Client: The target is a peptidase A2 domain-containing protein, or one domain of it: MSIVRYQYKRSRHLKMPIITIAIESKNKWFPVEAYVDSGATYSVFTAQIADYIGLSYREGVRKYVQVGNGALIPIYLHDLQIQVGKNRIIAPIGFSEKLGINFNLLGRVGFFDFFQVCFDEKNYLIQLIPFDELA

The starting binder is a nanobody: QWQLVESGGGLVQAGGSLRLSCTASGRTLSDYSAGWYRQTAGNEREWVAFILPDGTTVYADSVKGRFTISRDNAKNTVYLQMNSLKPEDTAVYYCARYVVGVFTGKPKEYWGQGTPVTVSS

Where do they meet?

Consultant: Mostly along the target's strands. With each chain numbered sequentially, the binder's CDR3 loop lies against target Pro31 to Tyr35 and reaches a helix bearing Ile49 and Tyr52. CDR2 and framework Trp47 cover the area around target Trp29. The structures are predictions, and every binding label is computed from them, not measured.

Client: Round one is V102N. This CDR3 valine nestles among target Ile18, Glu33, Ala34, Tyr35 and Phe103, its backbone hydrogen-bonded to Glu33 and Asn104. Gain, loss or neutral for binding?

Consultant: A predicted loss, so the starting design remains the current lead. Asparagine only grazes target Glu33, and binder Val100 loses its backbone bond to that residue. A polar amide probably suits this largely hydrophobic pocket poorly.

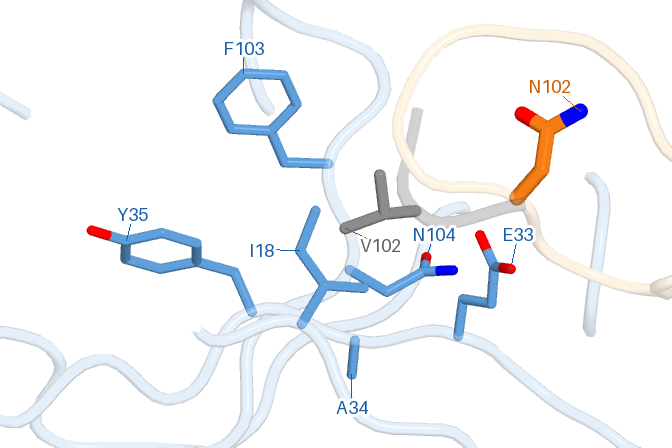
V102N, with the old side chain gray, the new one orange, and target residues including Ile18, Glu33 and Tyr35 blue. Dashes in these pictures mark polar contacts in a single prediction; the text counts only contacts that most of the models share.

Client: In CDR2, Thr56 rests against target Gly85. What does T56S do to affinity?

Consultant: It is predicted to raise it, and this becomes the current lead. Serine keeps the contact and hydrogen-bonds to the backbone of target Gly85, while binder Asp54 gains a hydrogen bond to target Tyr6. Shedding the methyl may let the hydroxyl settle closer to the target loop.

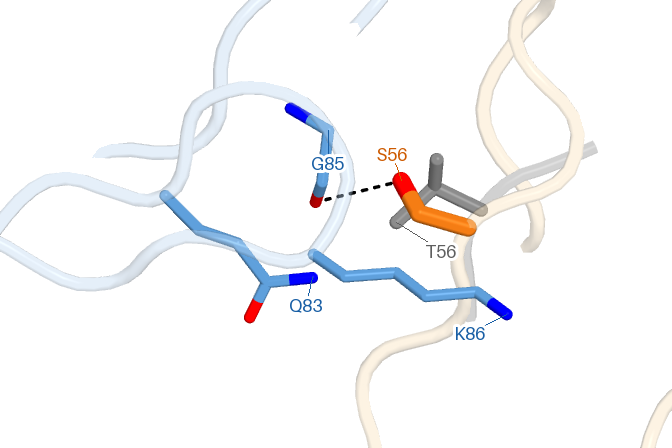
T56S beside target Gln83, Gly85 and Lys86.

Client: Val58, also in CDR2, leans on target Trp29. Is V58Y affinity-enhancing, affinity-reducing or affinity-neutral?

Consultant: Strongly affinity-reducing, as modelled. The binder can no longer be placed reliably, so there are no new contacts to interpret. A tyrosine ring may simply be too large for the space beside the tryptophan.

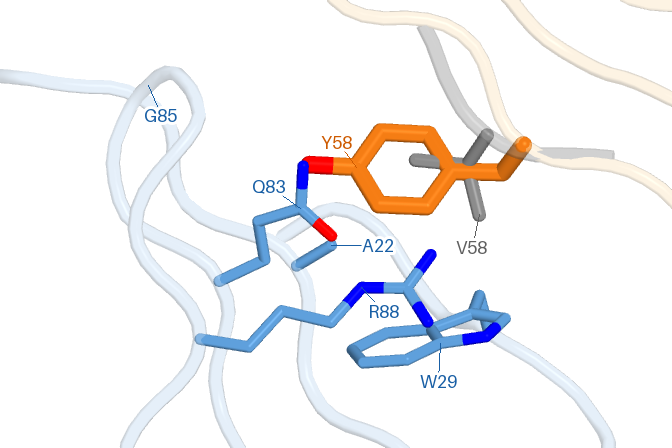
V58Y with target Trp29, Gln83 and Arg88.

Client: CDR1's Tyr32 only brushes target Lys9. How would you label Y32F?

Consultant: Neutral for predicted binding, so tyrosine stays. Phenylalanine finds no lasting partner, and a contact between binder Val100 and target Tyr52 drops away. The tyrosine hydroxyl seems to contribute little.

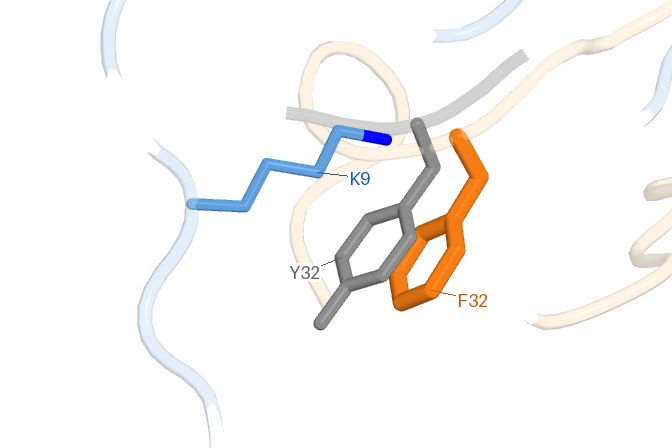
Y32F near target Lys9.

Client: The backbone of CDR3's Gly101 hydrogen-bonds to target Asn104. How does G101F affect affinity?

Consultant: It lowers predicted affinity. Phenylalanine merely skims target Glu33 and Asn104, and the hydrogen bond goes, as does the one from binder Val102 to target Glu33. Glycine's small size and flexibility probably let this stretch lie close to the target.

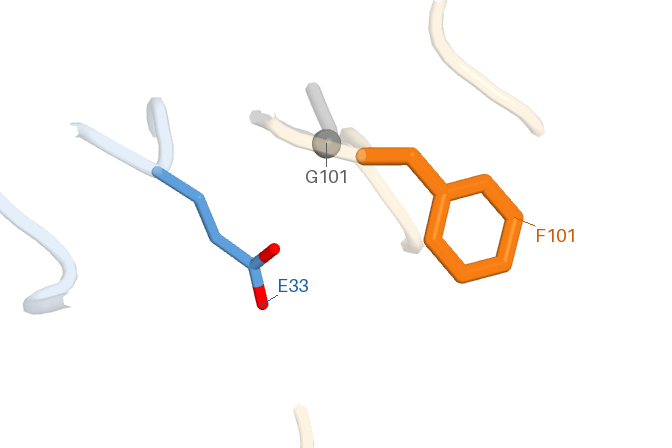
G101F next to target Glu33.

Client: Ser33 in CDR1 sits against target Pro31. Which category does S33T fall into?

Consultant: Affinity-neutral by prediction, and it is not kept. Threonine still touches the proline. Binder Leu52 gains contact with target Thr20 and Ile21, while binder Asp31 loses its hydrogen bond to target Lys9 and binder Tyr98 parts from target Tyr52. These shifts may offset one another.

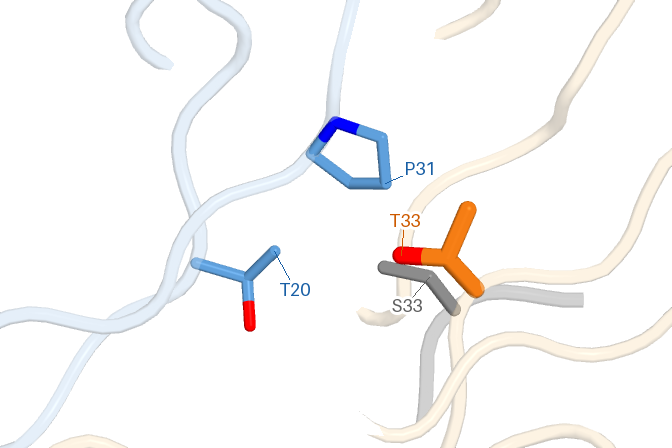
S33T with target Thr20 and Pro31.

Client: Binder Ser56 touches target Gly85 and bonds to its backbone. Is S56R a gain, a loss or neutral?

Consultant: A large predicted loss, with no dependable binding arrangement. Since serine also outranks threonine, the likely reading is that this spot against the target loop favors a small side chain. Arginine's charge could also be unwelcome near target Lys86 and Arg88.

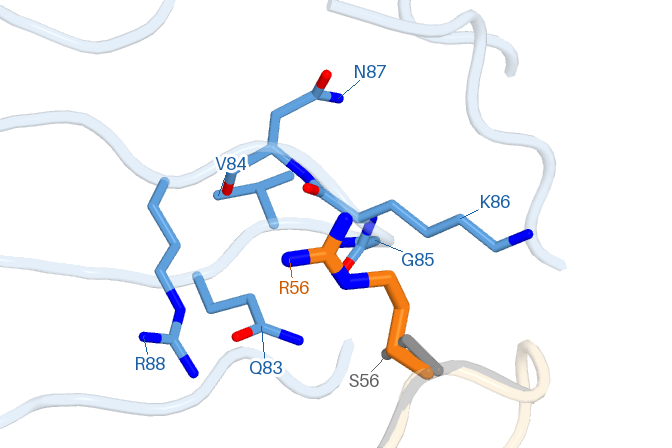
S56R laid onto the earlier design's pose, with target Gln83 through Arg88.

Client: Back to binder Tyr32 and its faint contact with target Lys9. What happens to affinity with Y32D?

Consultant: Computed affinity rises, and Y32D joins T56S in the current lead. The contacts don't explain it: aspartate sits near the similarly charged target Glu33, and binder Asp54 loses its hydrogen bond to target Tyr6. Attraction to target Lys9 is possible, though no salt bridge appears in this round.

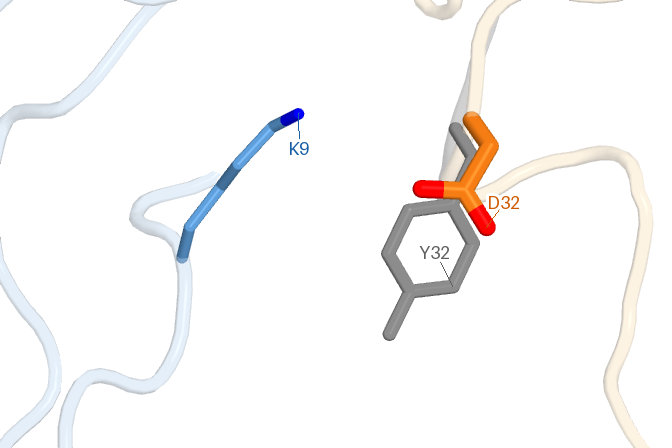
Y32D near target Lys9.

Client: How would you categorise V58T, at the binder valine beside target Trp29?

Consultant: Sharply affinity-reducing in the prediction. Threonine leaves the tryptophan and hydrogen-bonds to target Gln83 and Arg88, while binder Val100 loses a backbone bond to target Pro31. Threonine is about valine's size, so polarity is the likely problem. Taken with V58Y, this suggests the position needs something both compact and nonpolar.

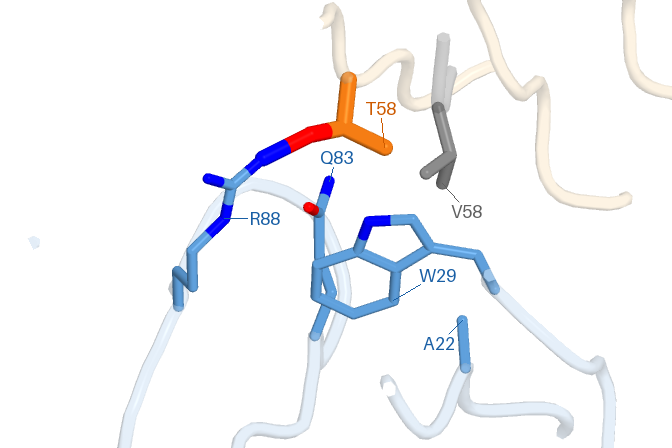
V58T among target Ala22, Trp29, Gln83 and Arg88.

Client: CDR3's Val100 pairs backbone to backbone with target Pro31 and Glu33, and touches target Val32, Ile49 and Tyr52. What does V100I do to affinity?

Consultant: It raises modelled affinity and is carried into the current lead. Isoleucine keeps the backbone pairing and the contacts with target Val32 and Ile49, though not Tyr52. Its extra carbon may fill the hydrophobic space between strand and helix better, while its branched shape still suits an extended backbone.

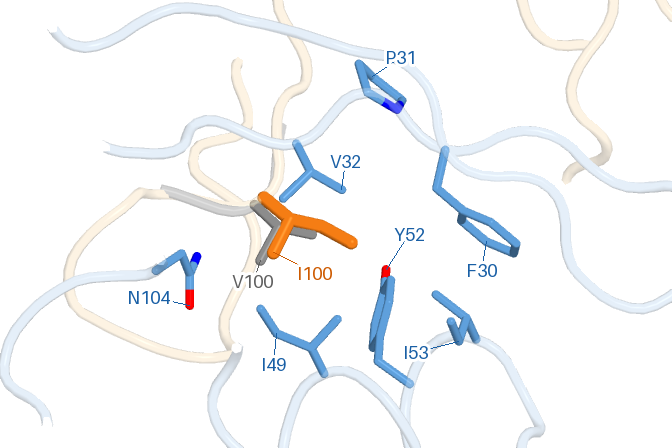
V100I with target Pro31, Val32, Ile49 and Tyr52.

Client: Leu52 in CDR2 lightly touches target Thr20, Ile21, Ala22 and Pro31. Gain, loss or neutral for L52K?

Consultant: A large computed loss, and no trustworthy placement emerges. Lysine may bring a charge into a sheltered spot with nothing to balance it. Light contact does not guarantee that a position is free to vary.

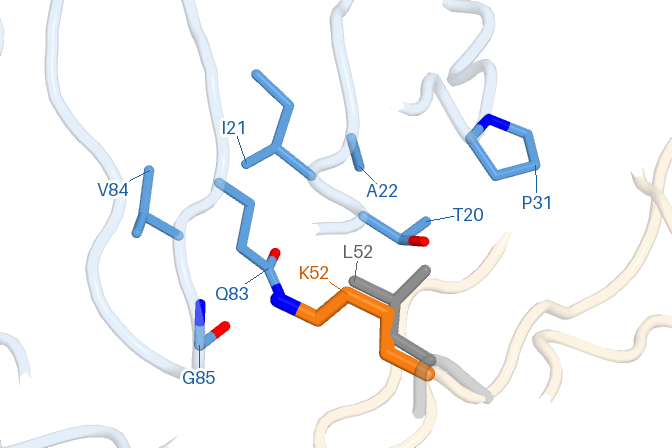
L52K laid onto the earlier design's pose, with target Thr20, Ile21, Ala22 and Pro31.

Client: CDR3's Lys108 forms a salt bridge with target Glu33. How do you categorise K108Y?

Consultant: As affinity-neutral in the prediction, so lysine stays. Tyrosine makes no consistent target contact. A salt bridge that the current lead shows between binder Asp32 and target Lys9 also disappears. Such bridges may be worth little because water competes for the charges.

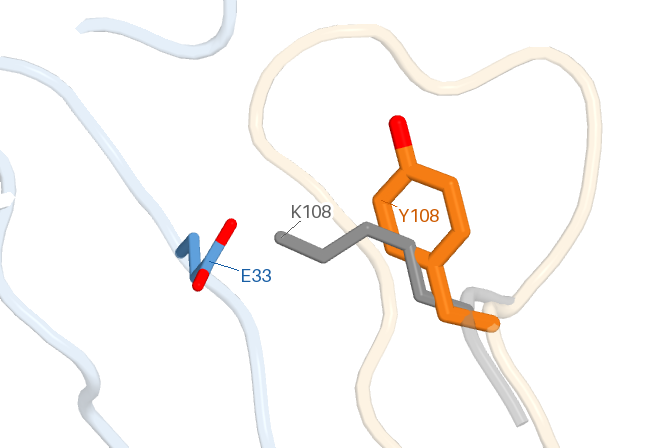
K108Y beside target Glu33.

Client: And K108I, replacing that same partner of target Glu33: what does it do to affinity?

Consultant: Nothing meaningful; expected affinity holds steady, and the current lead is unchanged. Isoleucine has no regular contact with the target, and the same salt bridges vanish. With aromatic and aliphatic replacements both tolerated, the position looks peripheral.

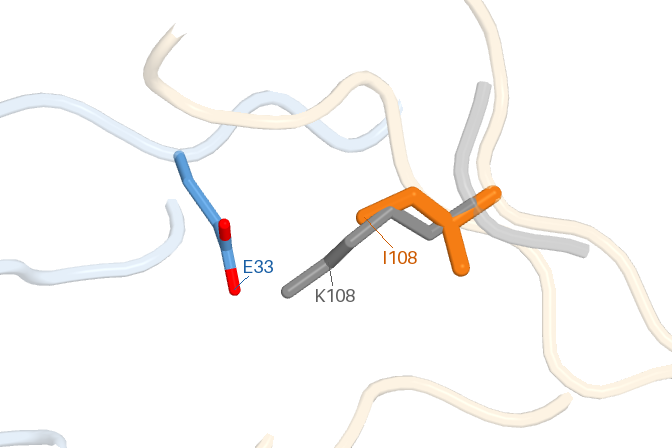
K108I beside target Glu33.

Client: Val99 in CDR3 lies along target Pro31, Val32 and Glu33. Which label fits V99G?

Consultant: Loss, by prediction. Glycine retains only a glancing contact with target Pro31, and the salt bridges from binder Asp32 and Lys108 go. Since losing those is tolerated in the preceding rounds, the likelier cause is lost packing or a floppier loop.

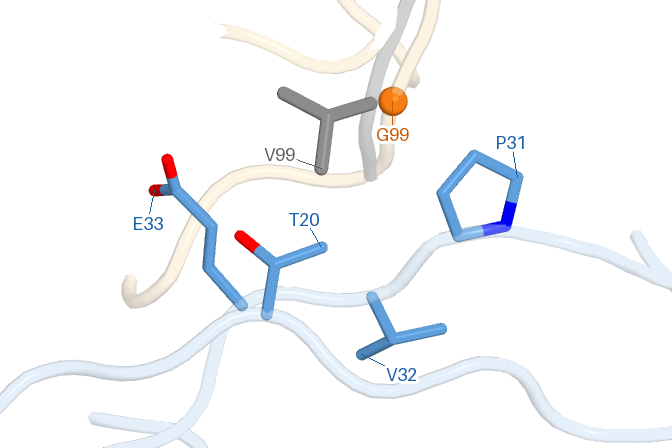
V99G with target Thr20, Pro31, Val32 and Glu33.

Client: Binder Val102 sits among target Ile18, Glu33, Ala34 and Tyr35, with backbone bonds to Glu33 and Asn104. Is V102E enhancing, reducing or neutral?

Consultant: Heavily affinity-reducing, as computed. The binder shifts on the target, and glutamate holds no stable contact. Like asparagine, it is probably too polar for the pocket, and it would add a negative charge beside target Glu33.

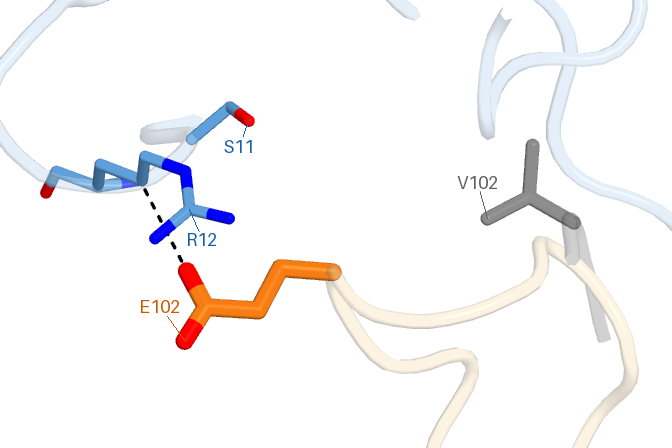
V102E, with the old binder laid onto the new pose, near target Ser11 and Arg12.

Client: Binder Ser33 still touches target Pro31. Is S33T a gain, a loss or neutral on the current lead?

Consultant: Neutral again in the prediction, and serine stays. Threonine keeps the proline contact, while binder Asp32 moves away from both target Lys9 and Glu33, giving up an attraction and a repulsion together. The added methyl appears to fit without helping.

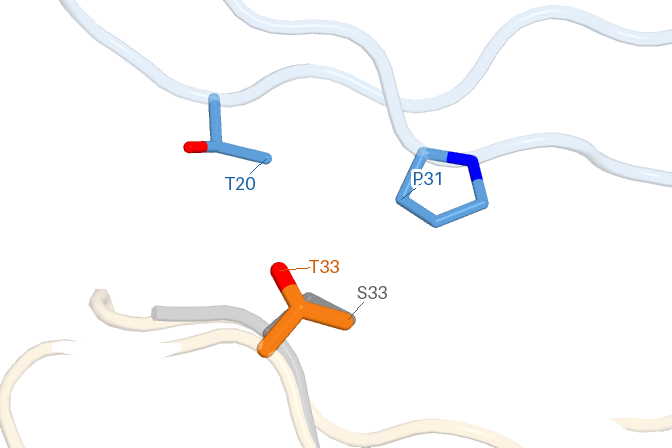
S33T alongside target Thr20 and Pro31.

Client: CDR3's Tyr98 also rests on target Pro31. What does Y98E do to affinity?

Consultant: It is predicted to lower it. Glutamate hydrogen-bonds to target Tyr52 but gives up the proline, and binder Val99 loses contact with target Val32. The salt bridges from binder Asp32 and Lys108 go too. The new polar bond probably cannot replace the ring's broad packing surface.

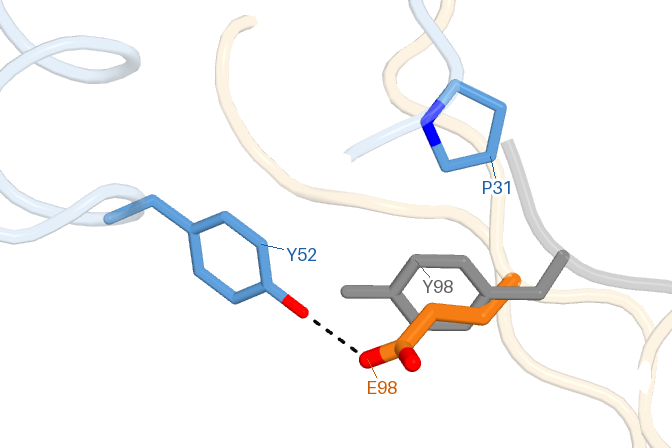
Y98E with target Pro31 and Tyr52.

Client: Which design ranks best overall?

Consultant: The one carrying the substitutions T56S, Y32D and V100I. Its predicted binding is far better than the starting design's, and its interface is modelled with confidence: QWQLVESGGGLVQAGGSLRLSCTASGRTLSDDSAGWYRQTAGNEREWVAFILPDGSTVYADSVKGRFTISRDNAKNTVYLQMNSLKPEDTAVYYCARYVIGVFTGKPKEYWGQGTPVTVSS

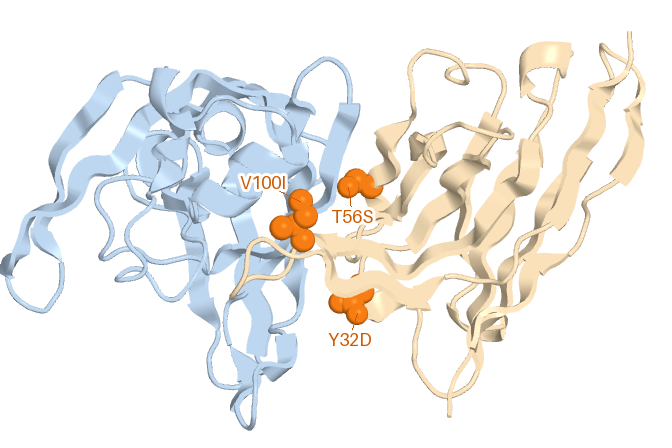
The whole final complex, target pale blue and binder pale orange, with side chains that differ from the start as orange spheres.

Client: So what does this target want from a binder?

Consultant: The predictions favor a hydrophobic CDR3 whose backbone bonds to target Pro31, Glu33 and Asn104. On the binder, that means a ring at 98, valine at 99, isoleucine at 100 reaching target Ile49, glycine at 101, and a compact nonpolar residue at 102 beside target Ile18 and Tyr35.

In CDR2, they favor leucine at 52, a small hydroxyl side chain at 56 for the backbone of target Gly85, and valine at 58 against target Trp29. Binder Trp47 and Phe50 cover that tryptophan too, though no substitution tests them. In CDR1, aspartate at 32 outranks the aromatic residues, possibly through target Lys9. Binder positions 33 and 108 tolerate the replacements tried.

The predictions disfavor bulk at binder positions 56, 58 and 101, removing the side chain at 99, charge at 52 and 98, and polar groups at 58 and 102. Where a variant trades nonpolar packing for new hydrogen bonds, as in V58T and Y98E, predicted binding falls.